This site asks a binder to cover flat aromatic and greasy side chains while also satisfying the polar atoms among them, since tryptophan, tyrosine and histidine can both pack and form hydrogen bonds. It belongs to a DUF7587 domain-containing protein from Phytophthora, and the binder is a 65-residue minibinder. Nothing here is measured: all structures and outcomes come from computational prediction.

Target: MPSTTAKIVAQYECDQIPSKLYRVRYSGNQSLKSRCRPAFTVSNDFKTAVEQHLTWCSCEPTPFVSLFGDQNHAMNWAHHLLEHGYHDVVLLEIDSSRLGPLFRVRDLVTNHKVQTTLPEYMYQDEYLVLRKIPRRSIINKISVELEK

Starting design: EEIELQKGKIYEETIDGKRYVYFLESDFAEAIERLTAGFDFTESKKKPRKAKKGQKVLMFQIKPR

Structure prediction before any mutation:
């Protein structure tokens, strides 16, 4: 029998996921793991955790790791990090088929009543993976440098 | 009237028909985790008209797809 957490997670997994997803690592955040482990007793626990993840002012850890769906958006943000003095900026290309449970934030908001104050353009391309990005899912690493 | 920007909040302003987002510079690392939108963002040297002067602010032009 799947665990209660696994049963809840399955309700929210998205069906249509890009074959590749993207993560930016930089001097301020090198982690590929969420800050806490998933532990859901009821479906509202899952929704609350997503809402906390979408809240900028929240310091509460969530069991999710954010990924970009679009490489160009990830690269654009990587360049902004460099321009603002961060270093060790790396764009990771991720094989989505090697990830654990995945969610599309837009689907959660639209189809699962997750509440957020963020405008859609801020999460339109965001995916969440439960717990971690395994090292075996990384298919390419691109060191990002200022072009001029 | 001018607005004093708060930590963890995102603001929008339209200047000359163009849309911009802005927020405290101290929030930049947090913004990168959330600005995965489908719009192209270009950092702007403009200053927001509504923000209280003296705050360190980052401003990005939102470009539609």
């Amino acid at each position: 029998m799947p665990s209660t957490t696994a049963k809840i997670v399955a309700q929210y997994e998205c069906d249509q996921i890009p074959s590749k997803l993207y993560r930016v690592r930089y001097s301020g955040n090198q982690s590929l793991k969420s800050r806490c482990r998933p532990a859901f007793t009821v479906s509202n626990d899952f929704k609350t955790a997503v809402e906390q993840h979408l809240t900028w002012c929240s310091c509460e850890p969530t069991p999710f790791v954010s990924l970009f769906g679009d490489q160009n958006h990830a690269m654009n943000w990587a360049h902004h990090l460099l321009e603002h003095g961060y270093h060790d900026v790396v764009l990771l290309e991720i094989d989505s088929s090697r990830l654990g449970p995945l969610f599309r934030v837009r689907d959660l908001v639209t189809n699962h009543k997750v509440q957020t104050t963020l405008p859609e353009y801020m999460y339109q391309d965001e995916y969440l993976v439960l717990r971690k990005i395994p090292r075996r899912s990384i298919i390419n690493k691109i060191s990002v440098e200022l072009e001029k | 009237e001018e607005i004093e920007l708060q930590k963890g909040k995102i603001y929008e302003e339209t200047i000359d028909g163009k849309r911009y987002v802005y927020f405290l510079e101290s929030d930049f690392a947090e913004a990168i985790e959330r600005l995965t939108a489908g719009f192209d963002f270009t950092e702007s040297k403009k200053k927001p008209r509504k923000a209280k002067k003296g705050q360190k602010v980052l401003m990005f032009q939102i470009k539609p797809r």

The target presents H73, W77, H80, L81, H84, Y121 and M122 on helices, F68 on a strand, and Y26, W56, C57, Y86 and Q124 on loops. The binder meets them with a helix, spanning residues 28 to 38, and neighbouring strands and loops. Every substitution is in the binder, and each candidate is compared with the parent, the best design so far.

The first candidate makes A29P, E30Q and E33K in the helix. E30 rests on target W56, while A29 and E33 only graze the target around Y26. The set is predicted to be harmless but brings no gain, so the parent stays. Q30 moves onto target C57, K33 finds no steady partner, and binder T36 loses hydrogen bonds. Proline is probably tolerated at 29 because a helix's first turn does not need its amide hydrogen.

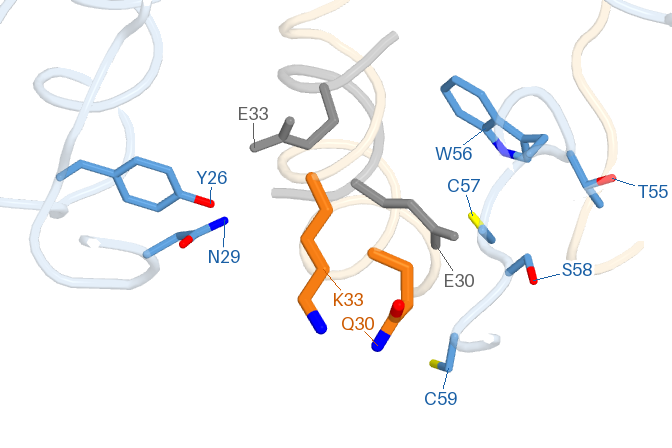
E33K and E30Q near target Y26, W56 and C57, with old side chains gray, new ones orange and target residues blue. The close-ups each come from a single predicted structure, whose polar contacts are dashed; a bond that most other predictions lack is treated as absent in the text.

E12D and E33K come next. On the first strand, E12 packs and hydrogen-bonds with target Y121, while E33 makes only glancing contacts. Predicted binding is about the same, and neither is kept. The shorter D12 retains the hydrogen bond without the packing, which binder R19 now supplies, perhaps compensating. K33 just brushes target N29.

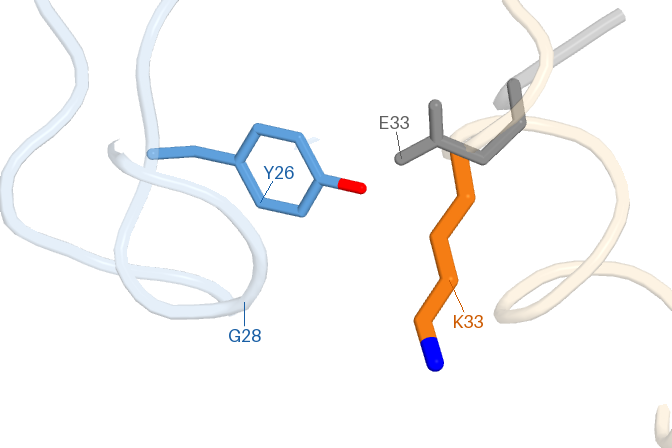
E33K near target Y26 and G28, with the old binder laid onto the new pose.

Another helix candidate combines E30K, I32M and E33Q. E30 lies on target W56, I32 sits among target Y26, W77 and L81, and E33 is little engaged. This version is expected to bind about as well as the parent, which remains. K30 reaches target C57 and the backbone of S58, M32 packs on target W77 and H80, and Q33 stays peripheral. Gains and losses elsewhere may cancel.

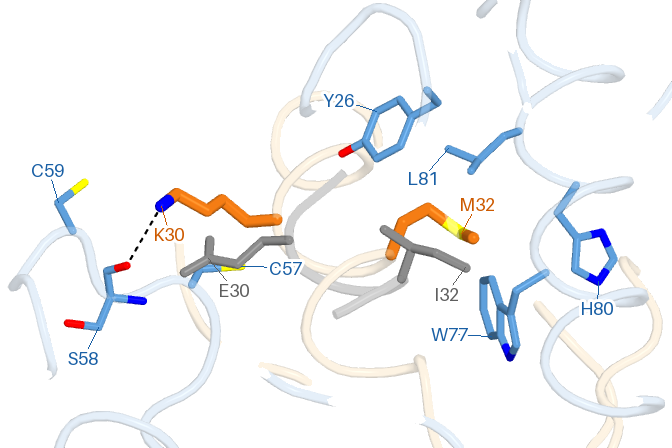
I32M and E30K among target Y26, C57, S58, W77, H80 and L81.

G38A and F41V alter the helix end and the following strand. The G38 backbone hydrogen-bonds to target H73, and F41 packs on target Y121. The pair is predicted to improve binding and becomes the parent. The pose shifts: A38 takes over at Y121, and V41 meets target H80. Binder E33 now packs on target F68, and the A29 backbone hydrogen-bonds to target W77. Alanine's preference for helices and the loss of a bulky ring may both help the binder reseat, but their effects cannot be separated.

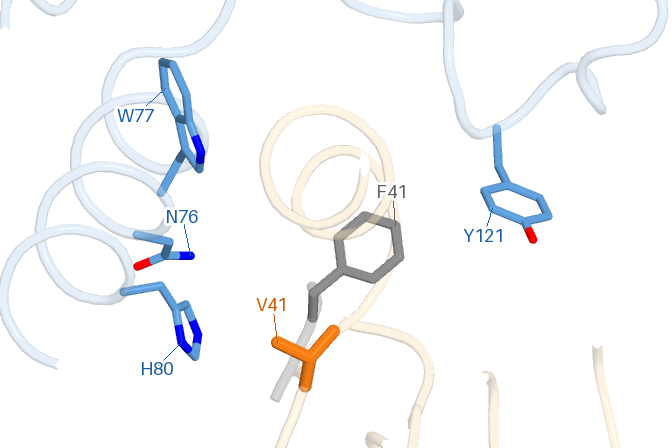
F41V with target N76, W77, H80 and Y121.

A37V enlarges a helix residue that packs on target H73 and makes backbone hydrogen bonds to H73 and Q124. The result is expected to be a weaker binder and is dropped. V37 packs on target F68, Q124 and D125, but the hydrogen bonds are gone. Its branched side chain probably keeps the backbone from approaching closely.

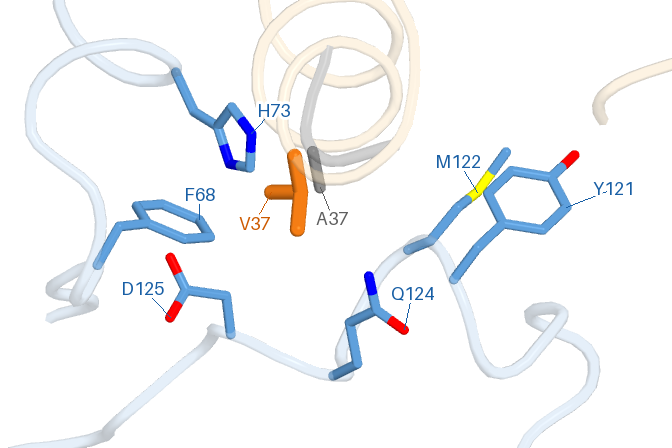
A37V among target F68, H73, Q124 and D125.

In the loops, G8A and E25Y replace a glycine that skims target W56 and C57 and a glutamate that skims target H84. This candidate is predicted to bind far worse and is discarded. The model cannot place it reliably, so contacts offer no explanation. The loop may need glycine's flexibility, though the tyrosine could equally be responsible.

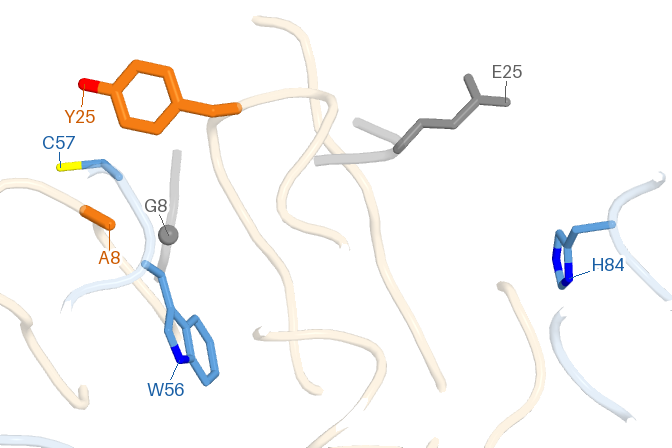
G8A and E25Y near target W56, C57 and H84.

A31V and L35F add bulk to the helix, where A31 lightly touches target W56 and L35 lightly touches target Y121 and M122. Together they are predicted to impair binding severely, and the parent stands. Both new residues pack against those same partners. The added contact may reflect crowding, and valine also suits helices less well than alanine.

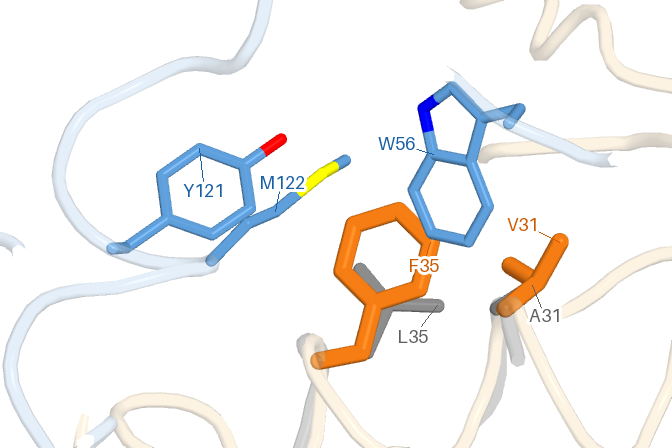
L35F and A31V beside target W56, Y121 and M122.

R65K changes the binder's C-terminal residue, which forms a salt bridge with target D70. The substitution is predicted to be helpful and is carried forward. K65 loses the salt bridge and merely brushes target H73, so the contacts do not account for the gain.

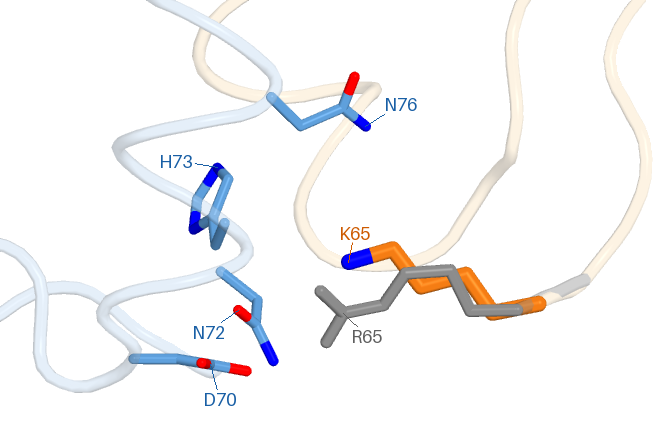
R65K near target D70, N72, H73 and N76.

E25N and L58I both border target H84: loop residue E25 grazes it, and L58 packs on it from the fourth strand. The prediction is for worse binding, and the pair is set aside. N25 has no steady contact and I58 hardly reaches the ring. Uncovering H84 may be the cost, although binder L35 gains packing elsewhere.

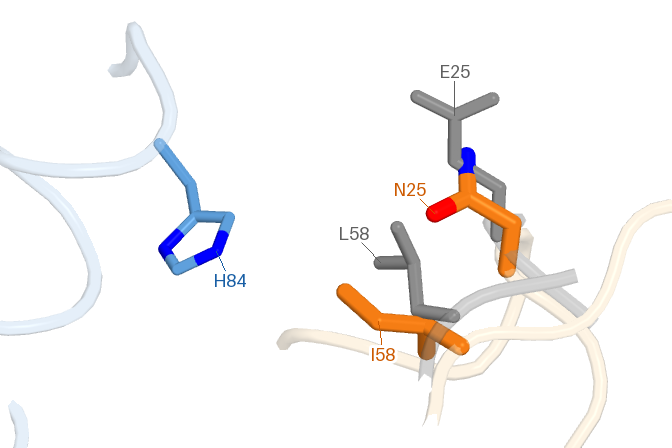
L58I and E25N around target H84.

A31Q puts a long polar side chain where alanine just meets target W56. It is predicted to be harmful and is not kept. Q31 packs on W56, but binder I10 loses its place there. The glutamine seems to displace a better-suited hydrophobic partner.

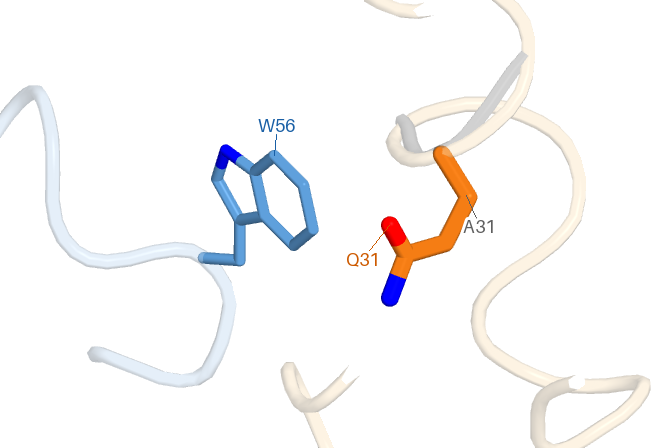
A31Q against target W56.

E33D shortens a helix residue that, in the shifted pose, packs on target F68 and W77 and hydrogen-bonds through its backbone to H73. A much weaker binder is expected, so E33 stays. No reliable arrangement emerges. Aspartate plausibly offers the rings less carbon, brings its charge nearer to them and destabilizes the helix.

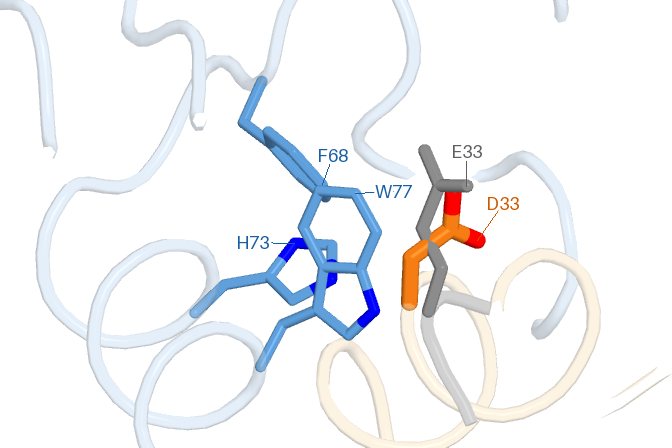
E33D with target F68, H73 and W77.

A31S and A37L replace the alanine at the edge of target W56 and the one held against target H73 and Q124. The candidate is predicted to bind much worse and is dropped. Its placement is uncertain. Leucine may be too large at 37, consistent with the valine result, but serine's share is unknown.

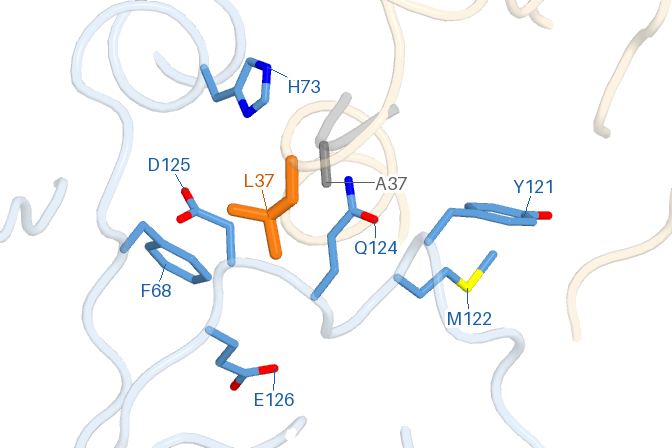
A37L among target F68, H73, M122, Q124 and D125.

K7E, E30D and R34E make the binder more acidic. Loop residue K7 packs on target C57, E30 on target W56, and R34 on target W56 and M122. The trio is predicted to be very harmful, leaving the parent in place. There is no dependable pose to inspect. Shorter side chains may cover W56 poorly, and E34 could be repelled by target E126.

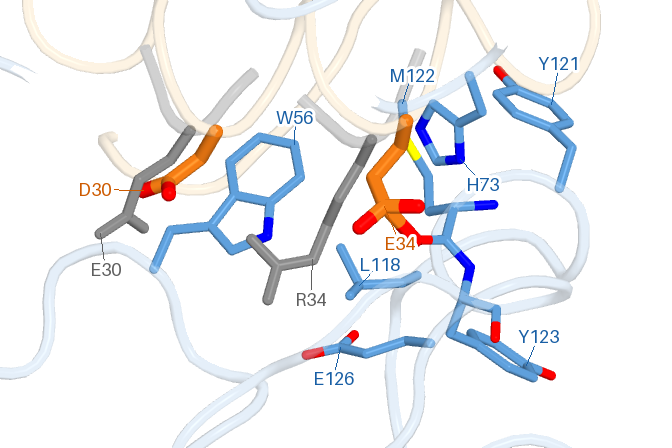
R34E and E30D near target W56, M122 and E126.

The next candidate carries E12D, F28L and A29S. E12 has no steady contact in this parent, F28 packs among target H80, L81, H84 and Y86, and A29 touches target Y26 while its backbone hydrogen-bonds to W77. Binding is predicted to be far worse, and none is retained. The binder has no well-defined position. Losing the ring at 28 is a plausible cause, but it is not tested alone.

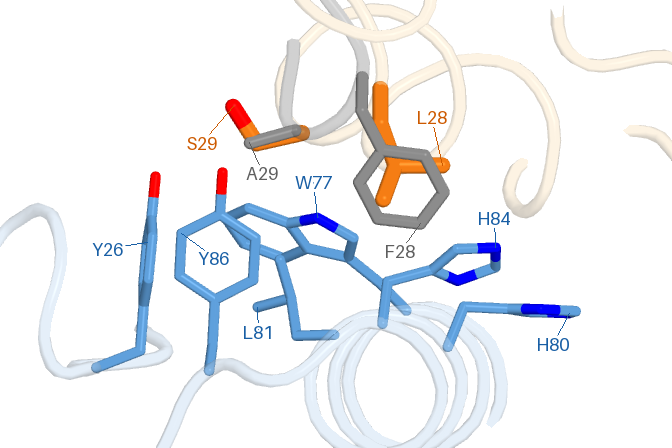
F28L and A29S among target Y26, W77, H80, L81, H84 and Y86.

R34T removes the long side chain lying across target W56 and M122. On its own it is predicted to impair binding greatly, so arginine stays. T34 reaches M122 but not W56. Arginine's carbon chain and flat cationic tip suit a tryptophan face, which probably explains why a short replacement serves poorly.

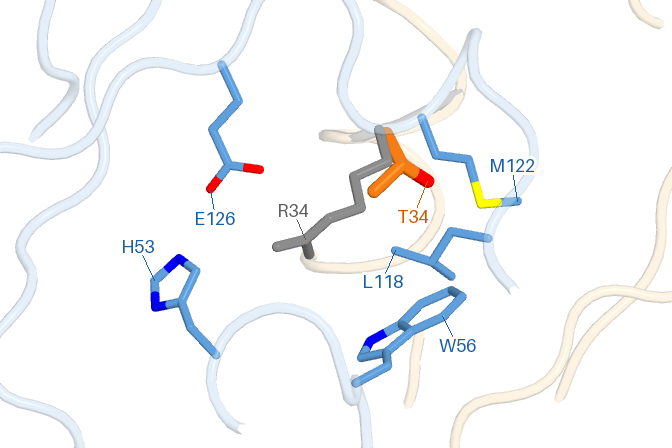
R34T with target W56, M122 and E126.

I32M returns, now with K53D and Q61E. I32 packs on target W77 and H80, while K53, in a loop, and Q61, on the fourth strand, have no steady target contact. This candidate is expected to be a stronger binder and becomes the parent. M32 keeps the same partners, and both acids remain unengaged. Flexible methionine may fit the rings better, but it brought no net gain in its earlier combination and pose, so the charge changes may matter too.

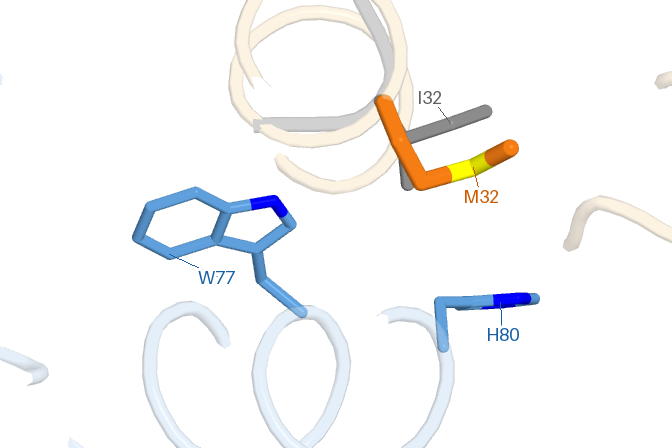
I32M against target W77 and H80.

A29R lengthens the residue that touches target Y26 and hydrogen-bonds through its backbone to target W77. The predicted effect is strongly harmful, and alanine remains. R29 packs on target Y26, W77 and Y86 and hydrogen-bonds to the backbone of target G28. However, binder F28 leaves target H80 and L81, suggesting that the arginine pushes its neighbour out of position.

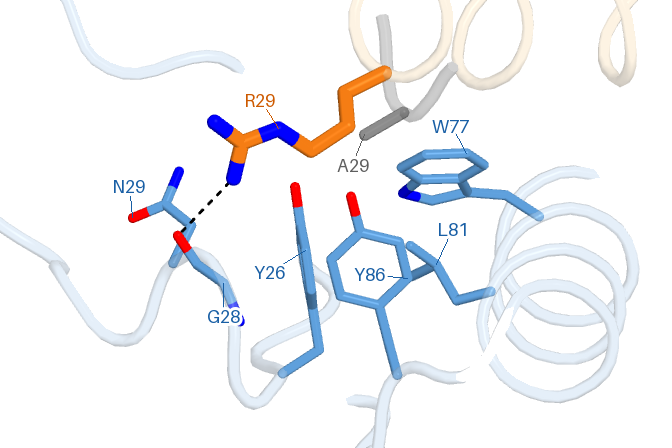
A29R among target Y26, G28, W77, L81 and Y86.

V21A and F28Y pair a second-strand residue lacking steady target contact with the ring nestled among target H80, L81, H84 and Y86. The design is predicted to bind better, and both are carried forward. Y28 still packs on H80, L81 and H84 and adds a hydrogen bond to the H80 backbone. Binder G8 gains a backbone hydrogen bond to target W56. The new hydroxyl is an attractive explanation, though A21 could contribute indirectly without touching the target.

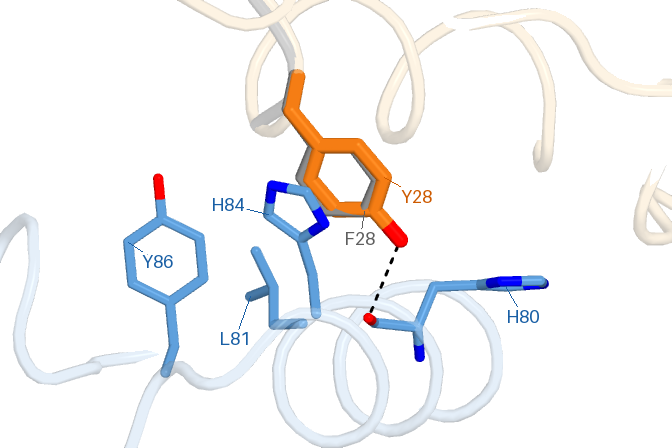
F28Y among target H80, L81, H84 and Y86.

E33P places proline mid-helix, where glutamate packs on target F68 and W77 and its backbone hydrogen-bonds to H73. It is expected to be a far weaker binder, so the parent is unchanged. P33 preserves those contacts, but binder Y28 loses its bond to the target H80 backbone, and G8 its bond to target W56. Proline probably distorts the helix, with effects that spread across the interface.

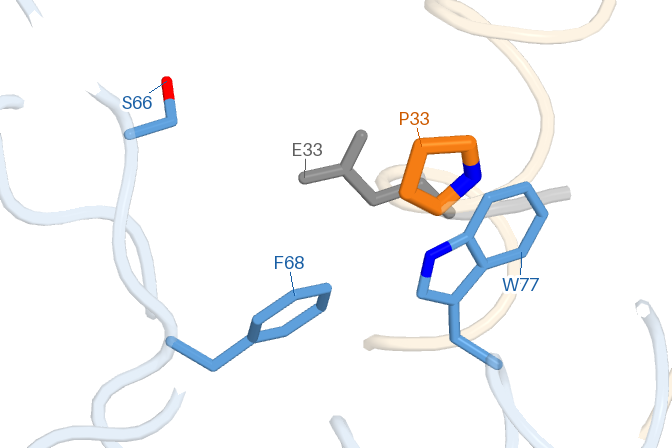
E33P with target S66, F68 and W77.

The best design overall carries V21A, F28Y, I32M, G38A, F41V, K53D, Q61E and R65K. It is predicted to bind far better than the starting design, and its interface is modelled with confidence.

Final design: EEIELQKGKIYEETIDGKRYAYFLESDYAEAMERLTAAFDVTESKKKPRKAKDGQKVLMFEIKPK

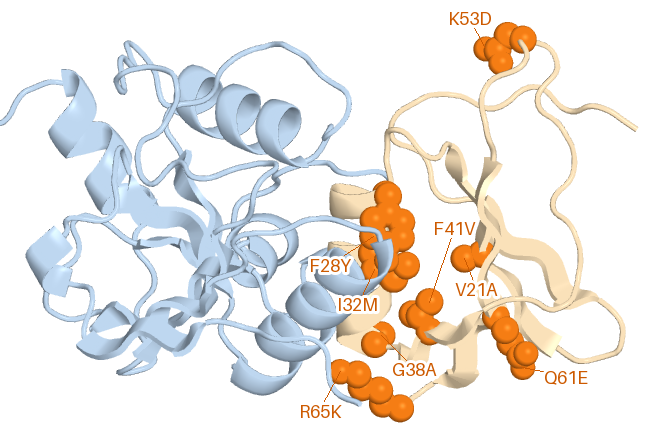
The final complex, with the target pale blue, the binder pale orange and side chains that differ from the start as orange spheres.

For this target, the predictions favor a closely seated helix with long side chains at selected positions. Binder position 28 suits an aromatic ring against target H80, L81 and H84, with tyrosine adding a hydrogen bond. Position 32 takes a hydrophobic residue over target W77 and H80. In the final pose, glutamate at 33 covers target F68 and W77, and arginine at 34 spans target W56 and M122, which binder I10 also contacts. Alanine is favored at 29, 31 and 37, where it appears to leave room for neighbouring side chains and backbone hydrogen bonds. A38 and V41, favored as a pair, meet target Y121 and H80. The predictions argue against enlarging those close-fitting alanines, shortening 33 or 34, or putting proline mid-helix, even when the new residue keeps or adds contacts.